The target is the tRNA threonylcarbamoyladenosine biosynthesis protein TsaE from Cytophagia: MSPWDKYSITELPEIAASLLRETKDYPNVWLFRGEMGAGKTTLIKEICHQLGVAQSVQSPTFSLVNEYVDGKGKPVYHFDLYRLKNAQEAFDIGLEEYLDSGHLCLVEWPEQAEEFWTFEHLELNVSHVDDAHRKLEVVWRRY

The starting antibody Fv, with its heavy (H:) and light (L:) chains each numbered sequentially, was: VH: QVQLQESGPGLVKPSQTLSLTCSFSGFDFELNRADVGWIRQPSGKGLEWLAYIQWNDSKYYNPSLKSRLTISKDTSKNQVSLKITSVTAADTAVYFCARISRRPFGRWGQGTLVTVSS VL: DIQMTQSTSSLSASVGDRVTITCRASQRIDKLLAWYQQKPGKAVKLLIYYASLRRSGVPSRFSGSGSGTDYTLTISSLQQEDFATYFCQQDYTRPPTFGQGTKLEIK

This is the structural model for those sequences.
């Protein structure tokens, strides 16, 4: 059984570290799927911590995107599309430049703009196992 | 915002190899994470895709020209190159490089004219 | 290869006109179609992708529509700066292929 099949909050640092090792040659756009409260933002915080991001990591609000800098000085872009009205709104606010940058993009609630994701990306499905445990499933979507 | 600039020889004699370079500049750009293509346009005619190279170094060529084309990248110089062997007058065109944005060509260079003439 | 056909090579119109440019694919392409604008001496500009999604910074008078094999680009009120050549392009399969272009000229 993979550690990703069942983990607790105390195991999250090991989960994030192994995720980063196993995906180092994967696409730069990561779509986080799962129900509200499944632990997507918590996982994103730990991923950013492992990358050396010193800033406070939290889900974006009305801006839809937060920009961080990792330990190597490279941008990391964190999106929360929960409040997005439609895919055209995302383009109107300039999200395509972030997606095209080549830098890591961590996207919460990608289902609000399914038309965007017609290119290679990584899907991270976070789900409950029980009250204290979560499951992570990672799929490389190819075209 | 990334900027693309083609450079080429201007004039090439028939049967020679045409070498083109696309140079990338701009704050926060990483060529090793970008997909780049080459497109040409003969005078007064339509656009013809030639090749592209993906971020992971995968290469794709127009089947009608495949035996004559070589695409490569040099991430240390932020450059993508295209070579076309055994050129003829039919290769006279404006040559563009372009960056792929998700799937289409989202950012194009200004183009460089190459004339094949004796 | 998927052939893209723009049946009209040249179209004359006046400022303020509503203009529609058509593009037909030789097979279904699942809305994986882009529209480009080309002006002499300038870089080619992506306007629309996924048949209907306007790129950031493209004026709202440009719109795209279509499905299956039939696609259109519409300019709702033509401006002086819109006189250019317009190309469609499919990105459904490799190689990507372009329509022959439609030149929009001042009447």
């Amino acid at each position: 059984m993979s550690p990703w099949d069942k983990y607790s909050i105390t195991e999250l640092p090991e989960i994030a570290a192994s995720l980063l090792r196993e995906t180092k040659d994967y696409p730069n756009v990561w779509l986080f799927r799962g129900e509200m409260g499944a632990g997507k933002t918590t996982l994103i915080k730990e991923i950013c911590h492992q990358l050396g991001v010193a800033q406070s990591v939290q889900s974006p609000t009305f801006s839809l995107v937060n920009e961080y800098v990792d330990g190597k000085g490279k941008p990391v872009y964190h999106f929360d599309l929960y409040r997005l009205k439609n895919a055209q709104e995302a383009f109107d606010i300039g999200l395509e430049e972030y997606l095209d940058s080549g830098h890591l993009c961590l996207v919460e609630w990608p289902e609000q703009a399914e038309e965007f994701w017609t290119f290679e990306h990584l899907e991270l499905n976070v789900s409950h196992v029980d009250d204290a445990h979560r499951k992570l499933e990672v799929v490389w979507r190819r075209y | 915002q990334v900027q693309l600039q083609e450079s080429g020889p201007g004039l090439v004699k028939p049967s020679q190899t045409l070498s083109l370079t696309c140079s990338f500049s701009g704050f926060d750009f990483e060529l090793n994470r970008a997909d780049v293509g080459w497109i040409r346009q003969p005078s007064g005619k339509g656009l013809e895709w030639l090749a592209y190279i993906q971020w992971n170094d995968s290469k794709y060529y127009n089947p009608s020209l495949k035996s004559r084309l070589t695409i490569s990248k040099d991430t240390s110089k932020n450059q993508v190159s295209l070579k076309i062997t055994s050129v003829t007058a039919a290769d006279t065109a404006v040559y563009f490089c372009a960056r792929i944005s998700r799937r289409p060509f989202g950012r194009w260079g200004q183009g460089t004219l190459v004339t094949v003439s004796s | 290869d998927i052939q893209m056909t723009q049946s009209t090579s040249s179209l004359s119109a006046s400022v303020g006109d509503r203009v529609t440019i058509t593009c037909r694919a030789s097979q279904r392409i699942d809305k994986l179609l882009a529209w480009y604008q080309q002006k002499p001496g300038k870089a080619v500009k992506l306007l629309i992708y996924y048949a209907s999604l306007r790129r950031s910074g493209v004026p709202s008078r440009f719109s795209g529509s279509g499905s299956g094999t039939d696609y259109t680009l519409t300019i709702s009120s033509l401006q002086q700066e819109d006189f250019a050549t317009y190309f469609c392009q499919q990105d459904y399969t490799r190689p990507p292929t372009f329509g022959q272009g439609t030149k929009l000229e001042i009447k």

Every structure and binding outcome here was computed, and none came from an experiment.

## Mutant 1: L:Leu53 and L:Ser56

With valine in place of L:Leu53 and threonine in place of L:Ser56, both in CDR-L2, the mutant scored far below the starting design, which served as the first reference. The leucine had rested against target Phe91, and the serine had hydrogen-bonded to target Glu96 and the Phe91 backbone. The mutant could not be placed reliably on the target, and neither replacement could be blamed alone.

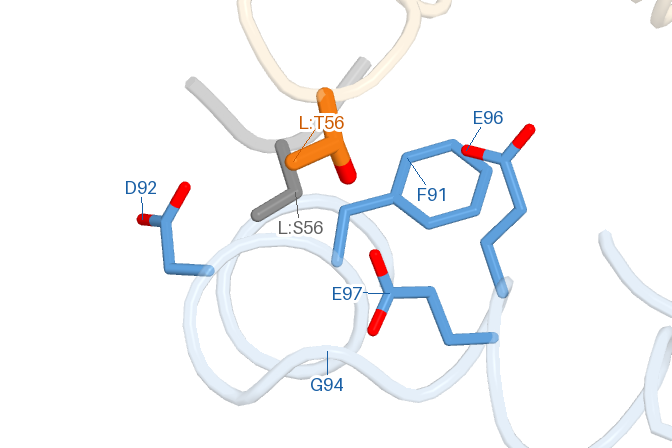
Threonine in place of L:Ser56 near target Phe91 and Glu96, with the old side chain gray, the new one orange and target residues blue. These views use one predicted model apiece and draw its polar contacts as dashes; the text follows the consensus of the predictions, so the two can differ.

## Mutant 2: H:Arg103 and L:Leu53

Serine in place of H:Arg103 in CDR-H3, with threonine in place of L:Leu53, made binding far less likely, by the model. The arginine had lain against target Thr118 and hydrogen-bonded to its backbone. Shorter side chains may have fallen short of target Thr118 and Phe91, but no dependable complex emerged to confirm this.

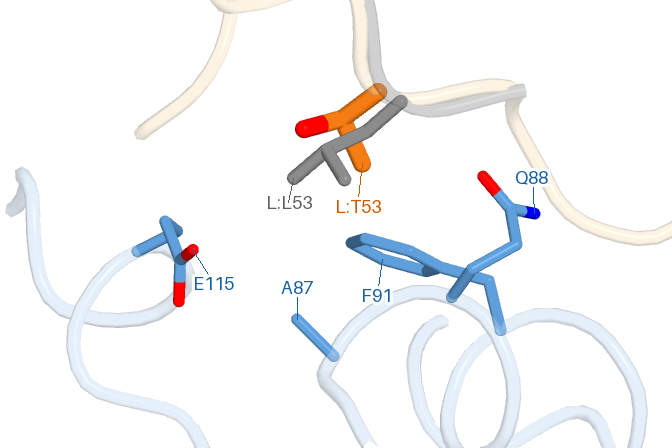
Threonine in place of L:Leu53, overlaid on the reference pose near target Ala87, Gln88 and Phe91.

## Mutant 3: L:Leu53 and L:Arg54

Tryptophan in place of both L:Leu53 and L:Arg54 scored far below the reference. The original pair had met a target helix, the leucine touching Phe91 and the arginine's backbone bonding to Gln88. Two bulky rings may have been hard to accommodate there, although their placement was uncertain.

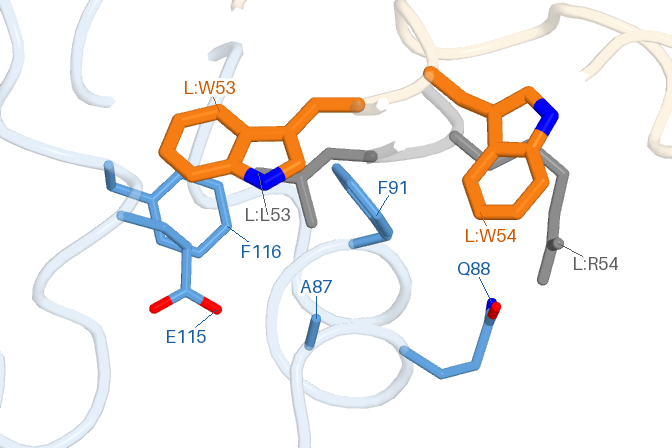
Tryptophans in place of L:Leu53 and L:Arg54, near target Gln88 and Phe91.

## Mutant 4: H:Arg102

Glycine in place of H:Arg102, in CDR-H3, left the design far below the reference. The arginine had formed salt bridges with target Glu96 and Asp100 and leaned on Phe119. No convincing binding mode remained, plausibly because glycine offers no side chain for packing and makes a loop more flexible.

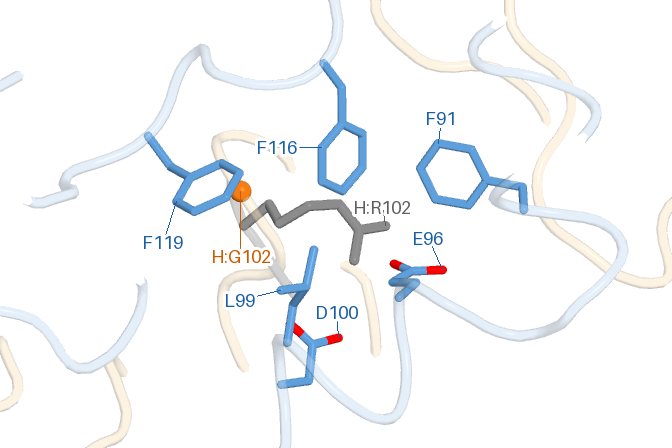
Glycine in place of H:Arg102, near target Glu96, Asp100 and Phe119.

## Mutant 5: H:Ser101

The mutant with arginine in place of H:Ser101 was far less likely to bind, by the model. This CDR-H3 serine had hydrogen-bonded to target Asp100. Arginine complements that charge but may have been too long for the space; the prediction was too uncertain to tell.

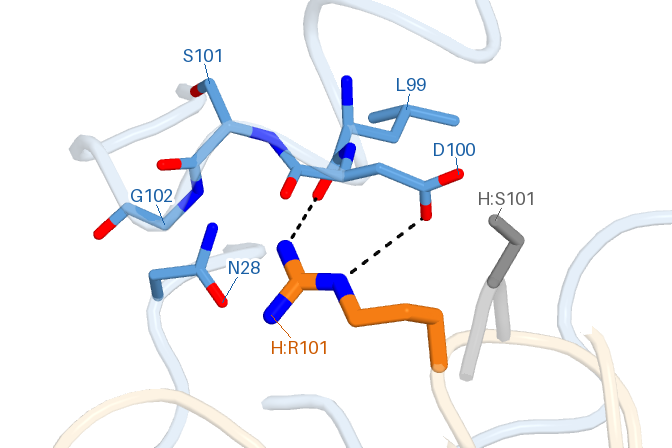
Arginine in place of H:Ser101, near target Asn28 and Asp100.

## Mutant 6: L:Arg54

Tyrosine in place of L:Arg54 scored below the reference. The arginine had bonded to target Gln88 through its backbone, which tyrosine could also do in principle. With no reliable geometry for the mutant, the contacts did not explain the loss.

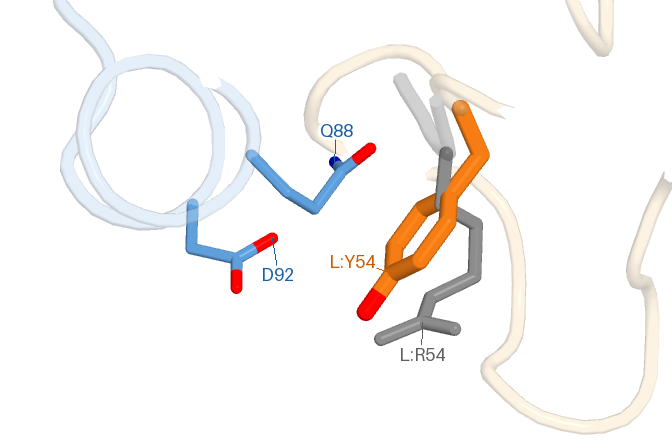
Tyrosine in place of L:Arg54, near target Gln88 and Asp92.

## Mutant 7: H:Arg102

Methionine in place of H:Arg102 scored far above the reference and was carried forward. The arginine's salt bridges disappeared, but methionine kept the packing against target Glu96 and Phe119, added Phe91 and Phe116, and bonded to Asp100 through its own backbone. A flexible, nonpolar side chain suits such a cluster of aromatic rings. Together with the glycine result, this suggested that filling the site with hydrophobic bulk mattered more than pairing with nearby acids.

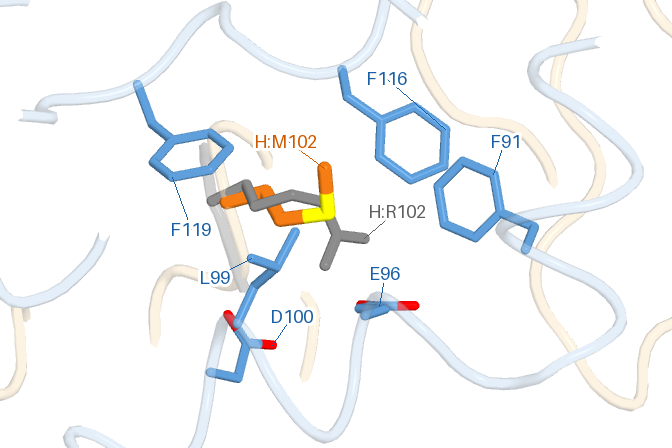
Methionine in place of H:Arg102, among target Phe91, Phe116 and Phe119.

## Mutant 8: H:Leu31 and H:Gln54

Phenylalanine in place of H:Leu31 in CDR-H1 and lysine in place of H:Gln54 in CDR-H2 made binding more likely, by the model, and this mutant became the reference. Neither old residue had held a steady contact. The phenylalanine now lay against target Lys74, while the new lysine formed a salt bridge with target Glu120. Either or both could have supplied the gain.

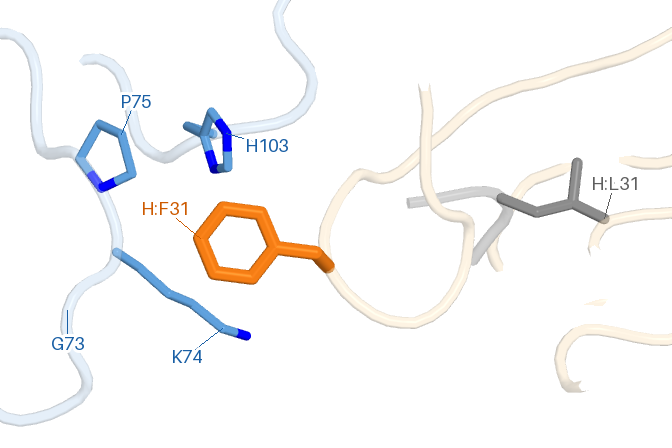
Phenylalanine in place of H:Leu31 near target Lys74 and His103, with the old binder overlaid on the new pose.

## Mutant 9: H:Phe31 and H:Asn32

With tryptophan in place of H:Phe31 and serine in place of H:Asn32, the design scored above the reference, and both replacements were kept. Neither new residue touched the target consistently, so the ring's contact with target Lys74 and the asparagine's hydrogen bonds to target Ser101 and His103 were lost. However, H:Phe29 settled against target Asp100 and Ser101, and L:Ser56 bonded to the target's Phe91 backbone. The benefit may therefore have been indirect, perhaps through a shift in CDR-H1.

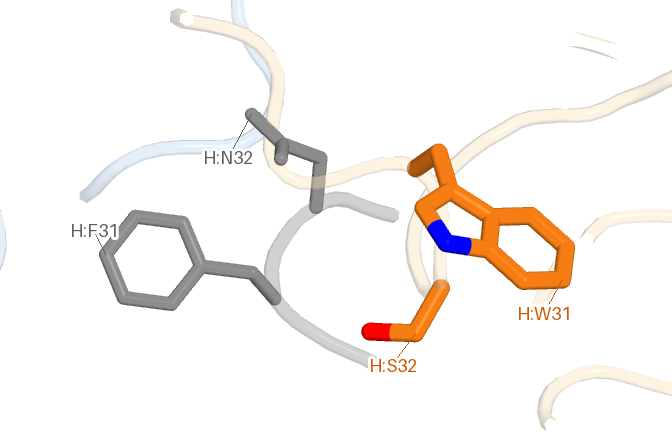
Tryptophan in place of H:Phe31 and serine in place of H:Asn32, with the old binder overlaid on the new pose.

## Mutant 10: H:Arg99

Lysine in place of H:Arg99, in CDR-H3, scored above the reference and succeeded it. The salt bridge to target Asp100 survived, though a hydrogen bond to that residue's backbone did not. Elsewhere, H:Trp55 gained a hydrogen bond to target Glu120 and L:Arg55 reached target Phe91, while L:Ser56 lost its bond there. The slimmer cation may have let neighboring loops seat better.

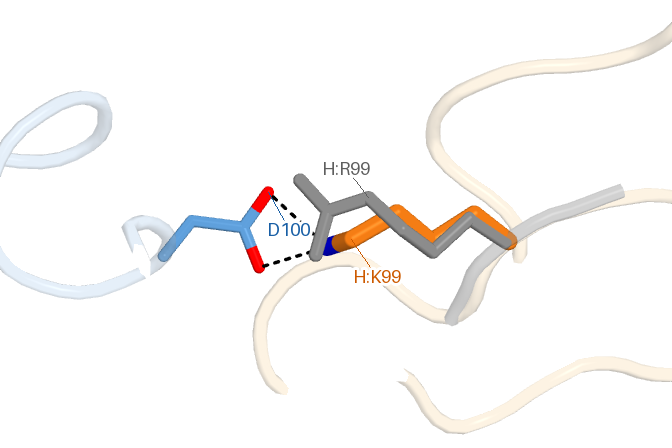
Lysine in place of H:Arg99, beside target Asp100.

## Mutant 11: L:Arg54 and L:Arg55

Tryptophan in place of L:Arg54 and leucine in place of L:Arg55 gave a mutant less likely to bind, by the model. Tryptophan preserved the backbone bond to target Gln88 and added packing there. Leucine still touched target Phe91 but gave up the packing and salt bridge with Glu96. That loss was a plausible cause, though the leucine was never tested alone.

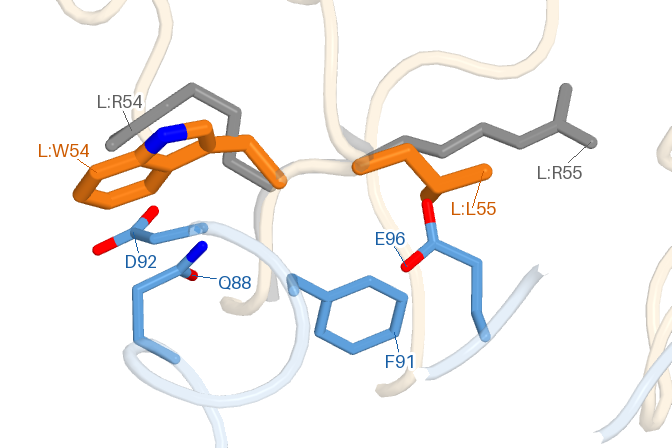
Tryptophan in place of L:Arg54 and leucine in place of L:Arg55, near target Gln88, Phe91 and Glu96.

## Mutant 12: H:Glu30 and H:Lys99

Proline in place of H:Glu30 in CDR-H1, combined with arginine in place of H:Lys99, scored far below the reference. Proline touched target Gly102 and His103 but lacked the glutamate's salt bridge to Lys74 and its backbone bond to target Ser101. Arginine still paired with target Asp100, yet it reversed the preceding gain. Proline's rigid backbone, which cannot donate a hydrogen bond, may have added to the cost.

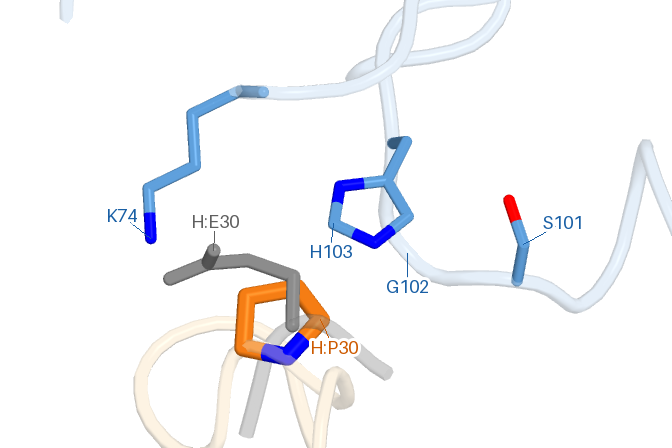
Proline in place of H:Glu30, near target Lys74, Ser101, Gly102 and His103.

## Mutant 13: H:Ile100

Valine in place of H:Ile100 scored about level with the reference and was not adopted. Both residues only grazed target Asp100, so trimming one carbon from this CDR-H3 side chain probably removed little of value.

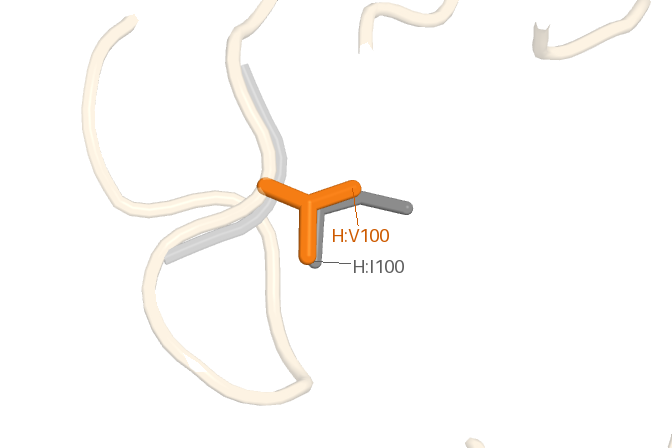
Valine in place of H:Ile100, with no target residue near enough to show.

## Mutant 14: H:Phe29 and L:Arg54

With glycine in place of H:Phe29 and asparagine in place of L:Arg54, binding was about as likely as before, by the model, and the reference stood. Glycine merely brushed target Ser101, where the ring had packed, while asparagine retained the backbone bond to target Gln88. Neither original side chain seemed essential, unless opposing effects cancelled.

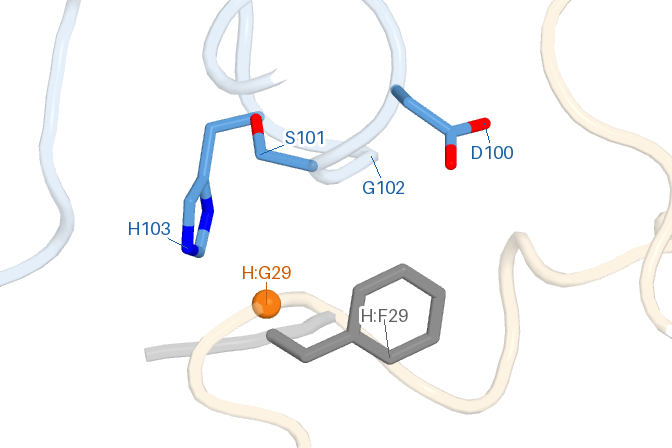
Glycine in place of H:Phe29, near target Ser101 and His103.

## Mutant 15: H:Arg103 and L:Arg54

Glutamine in place of H:Arg103 and histidine in place of L:Arg54 put the mutant far below the reference. Histidine maintained the backbone bond to target Gln88, but glutamine lost the arginine's hydrogen bond and most of its contact with target Thr118. Light-chain contacts with target Gln88, Phe91 and Phe116 also thinned elsewhere. As in mutant 2, removing H:Arg103 was a likely contributor, but neither mutant isolated it.

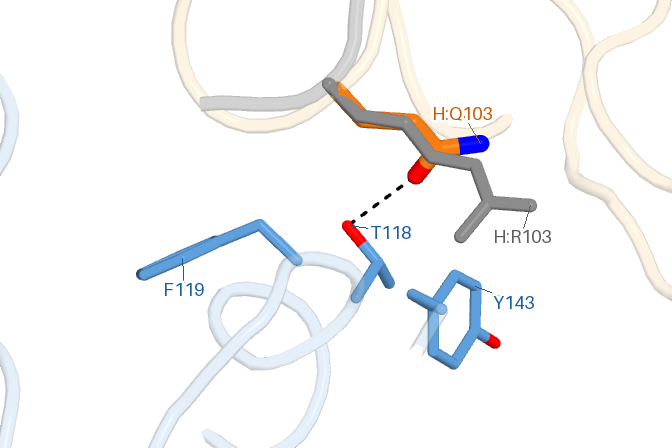
Glutamine in place of H:Arg103, near target Thr118, Phe119 and Tyr143.

## Mutant 16: H:Glu30

Serine in place of H:Glu30 scored roughly the same as the reference, which was retained. The glutamate's contacts with target Lys74, Ser101 and Gly102 vanished, and serine made no lasting ones. They apparently contributed little, suggesting that mutant 12 had suffered from proline itself, the restored arginine, or both.

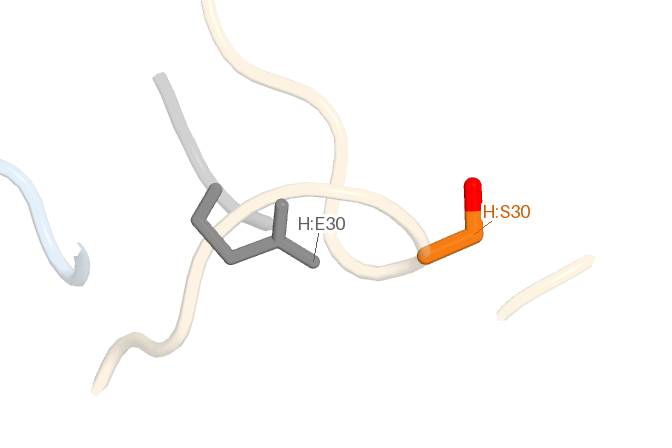
Serine in place of H:Glu30, with the old binder overlaid on the new pose.

## The resulting design and its lessons

Mutant 10 was the best overall and scored far above the start. It carried H:Trp31, H:Ser32, H:Lys54, H:Lys99 and H:Met102 with an unchanged light chain: VH: QVQLQESGPGLVKPSQTLSLTCSFSGFDFEWSRADVGWIRQPSGKGLEWLAYIKWNDSKYYNPSLKSRLTISKDTSKNQVSLKITSVTAADTAVYFCAKISMRPFGRWGQGTLVTVSS VL: DIQMTQSTSSLSASVGDRVTITCRASQRIDKLLAWYQQKPGKAVKLLIYYASLRRSGVPSRFSGSGSGTDYTLTISSLQQEDFATYFCQQDYTRPPTFGQGTKLEIK

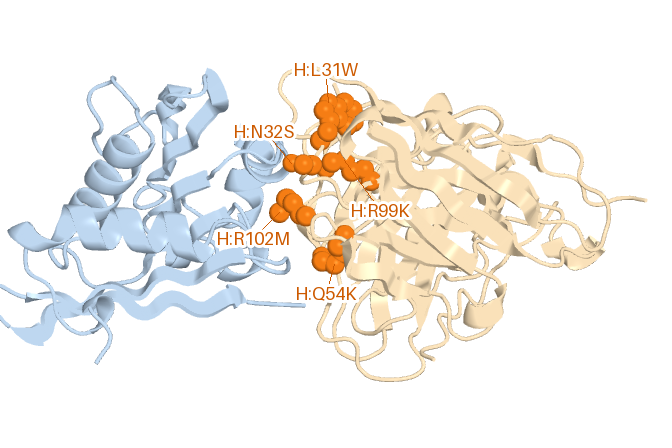
The final complex, with the target pale blue, the binder pale orange and side chains that differ from the start as orange spheres.

The predictions favored a flexible hydrophobic side chain at H:102, against target Phe116 and Phe119, with polar partners around it. Target Asp100 was best served by lysine at H:99 and a small hydrogen-bonding serine at H:101, and target Thr118 probably by arginine at H:103. The preferred design also set H:Lys54 and H:Trp55 against target Glu120, L:Leu53 against Phe91, and L:Arg55 against Glu96, though none of these was tested alone. H:Trp31 and H:Ser32 were favored as a pair without steady contacts of their own.

The model tolerated smaller residues at H:29, H:30 and H:100. It disfavored glycine at H:102, arginine at H:101 and tyrosine at L:54, along with combinations that put proline at H:30 or removed L:Leu53, L:Arg55 or H:Arg103.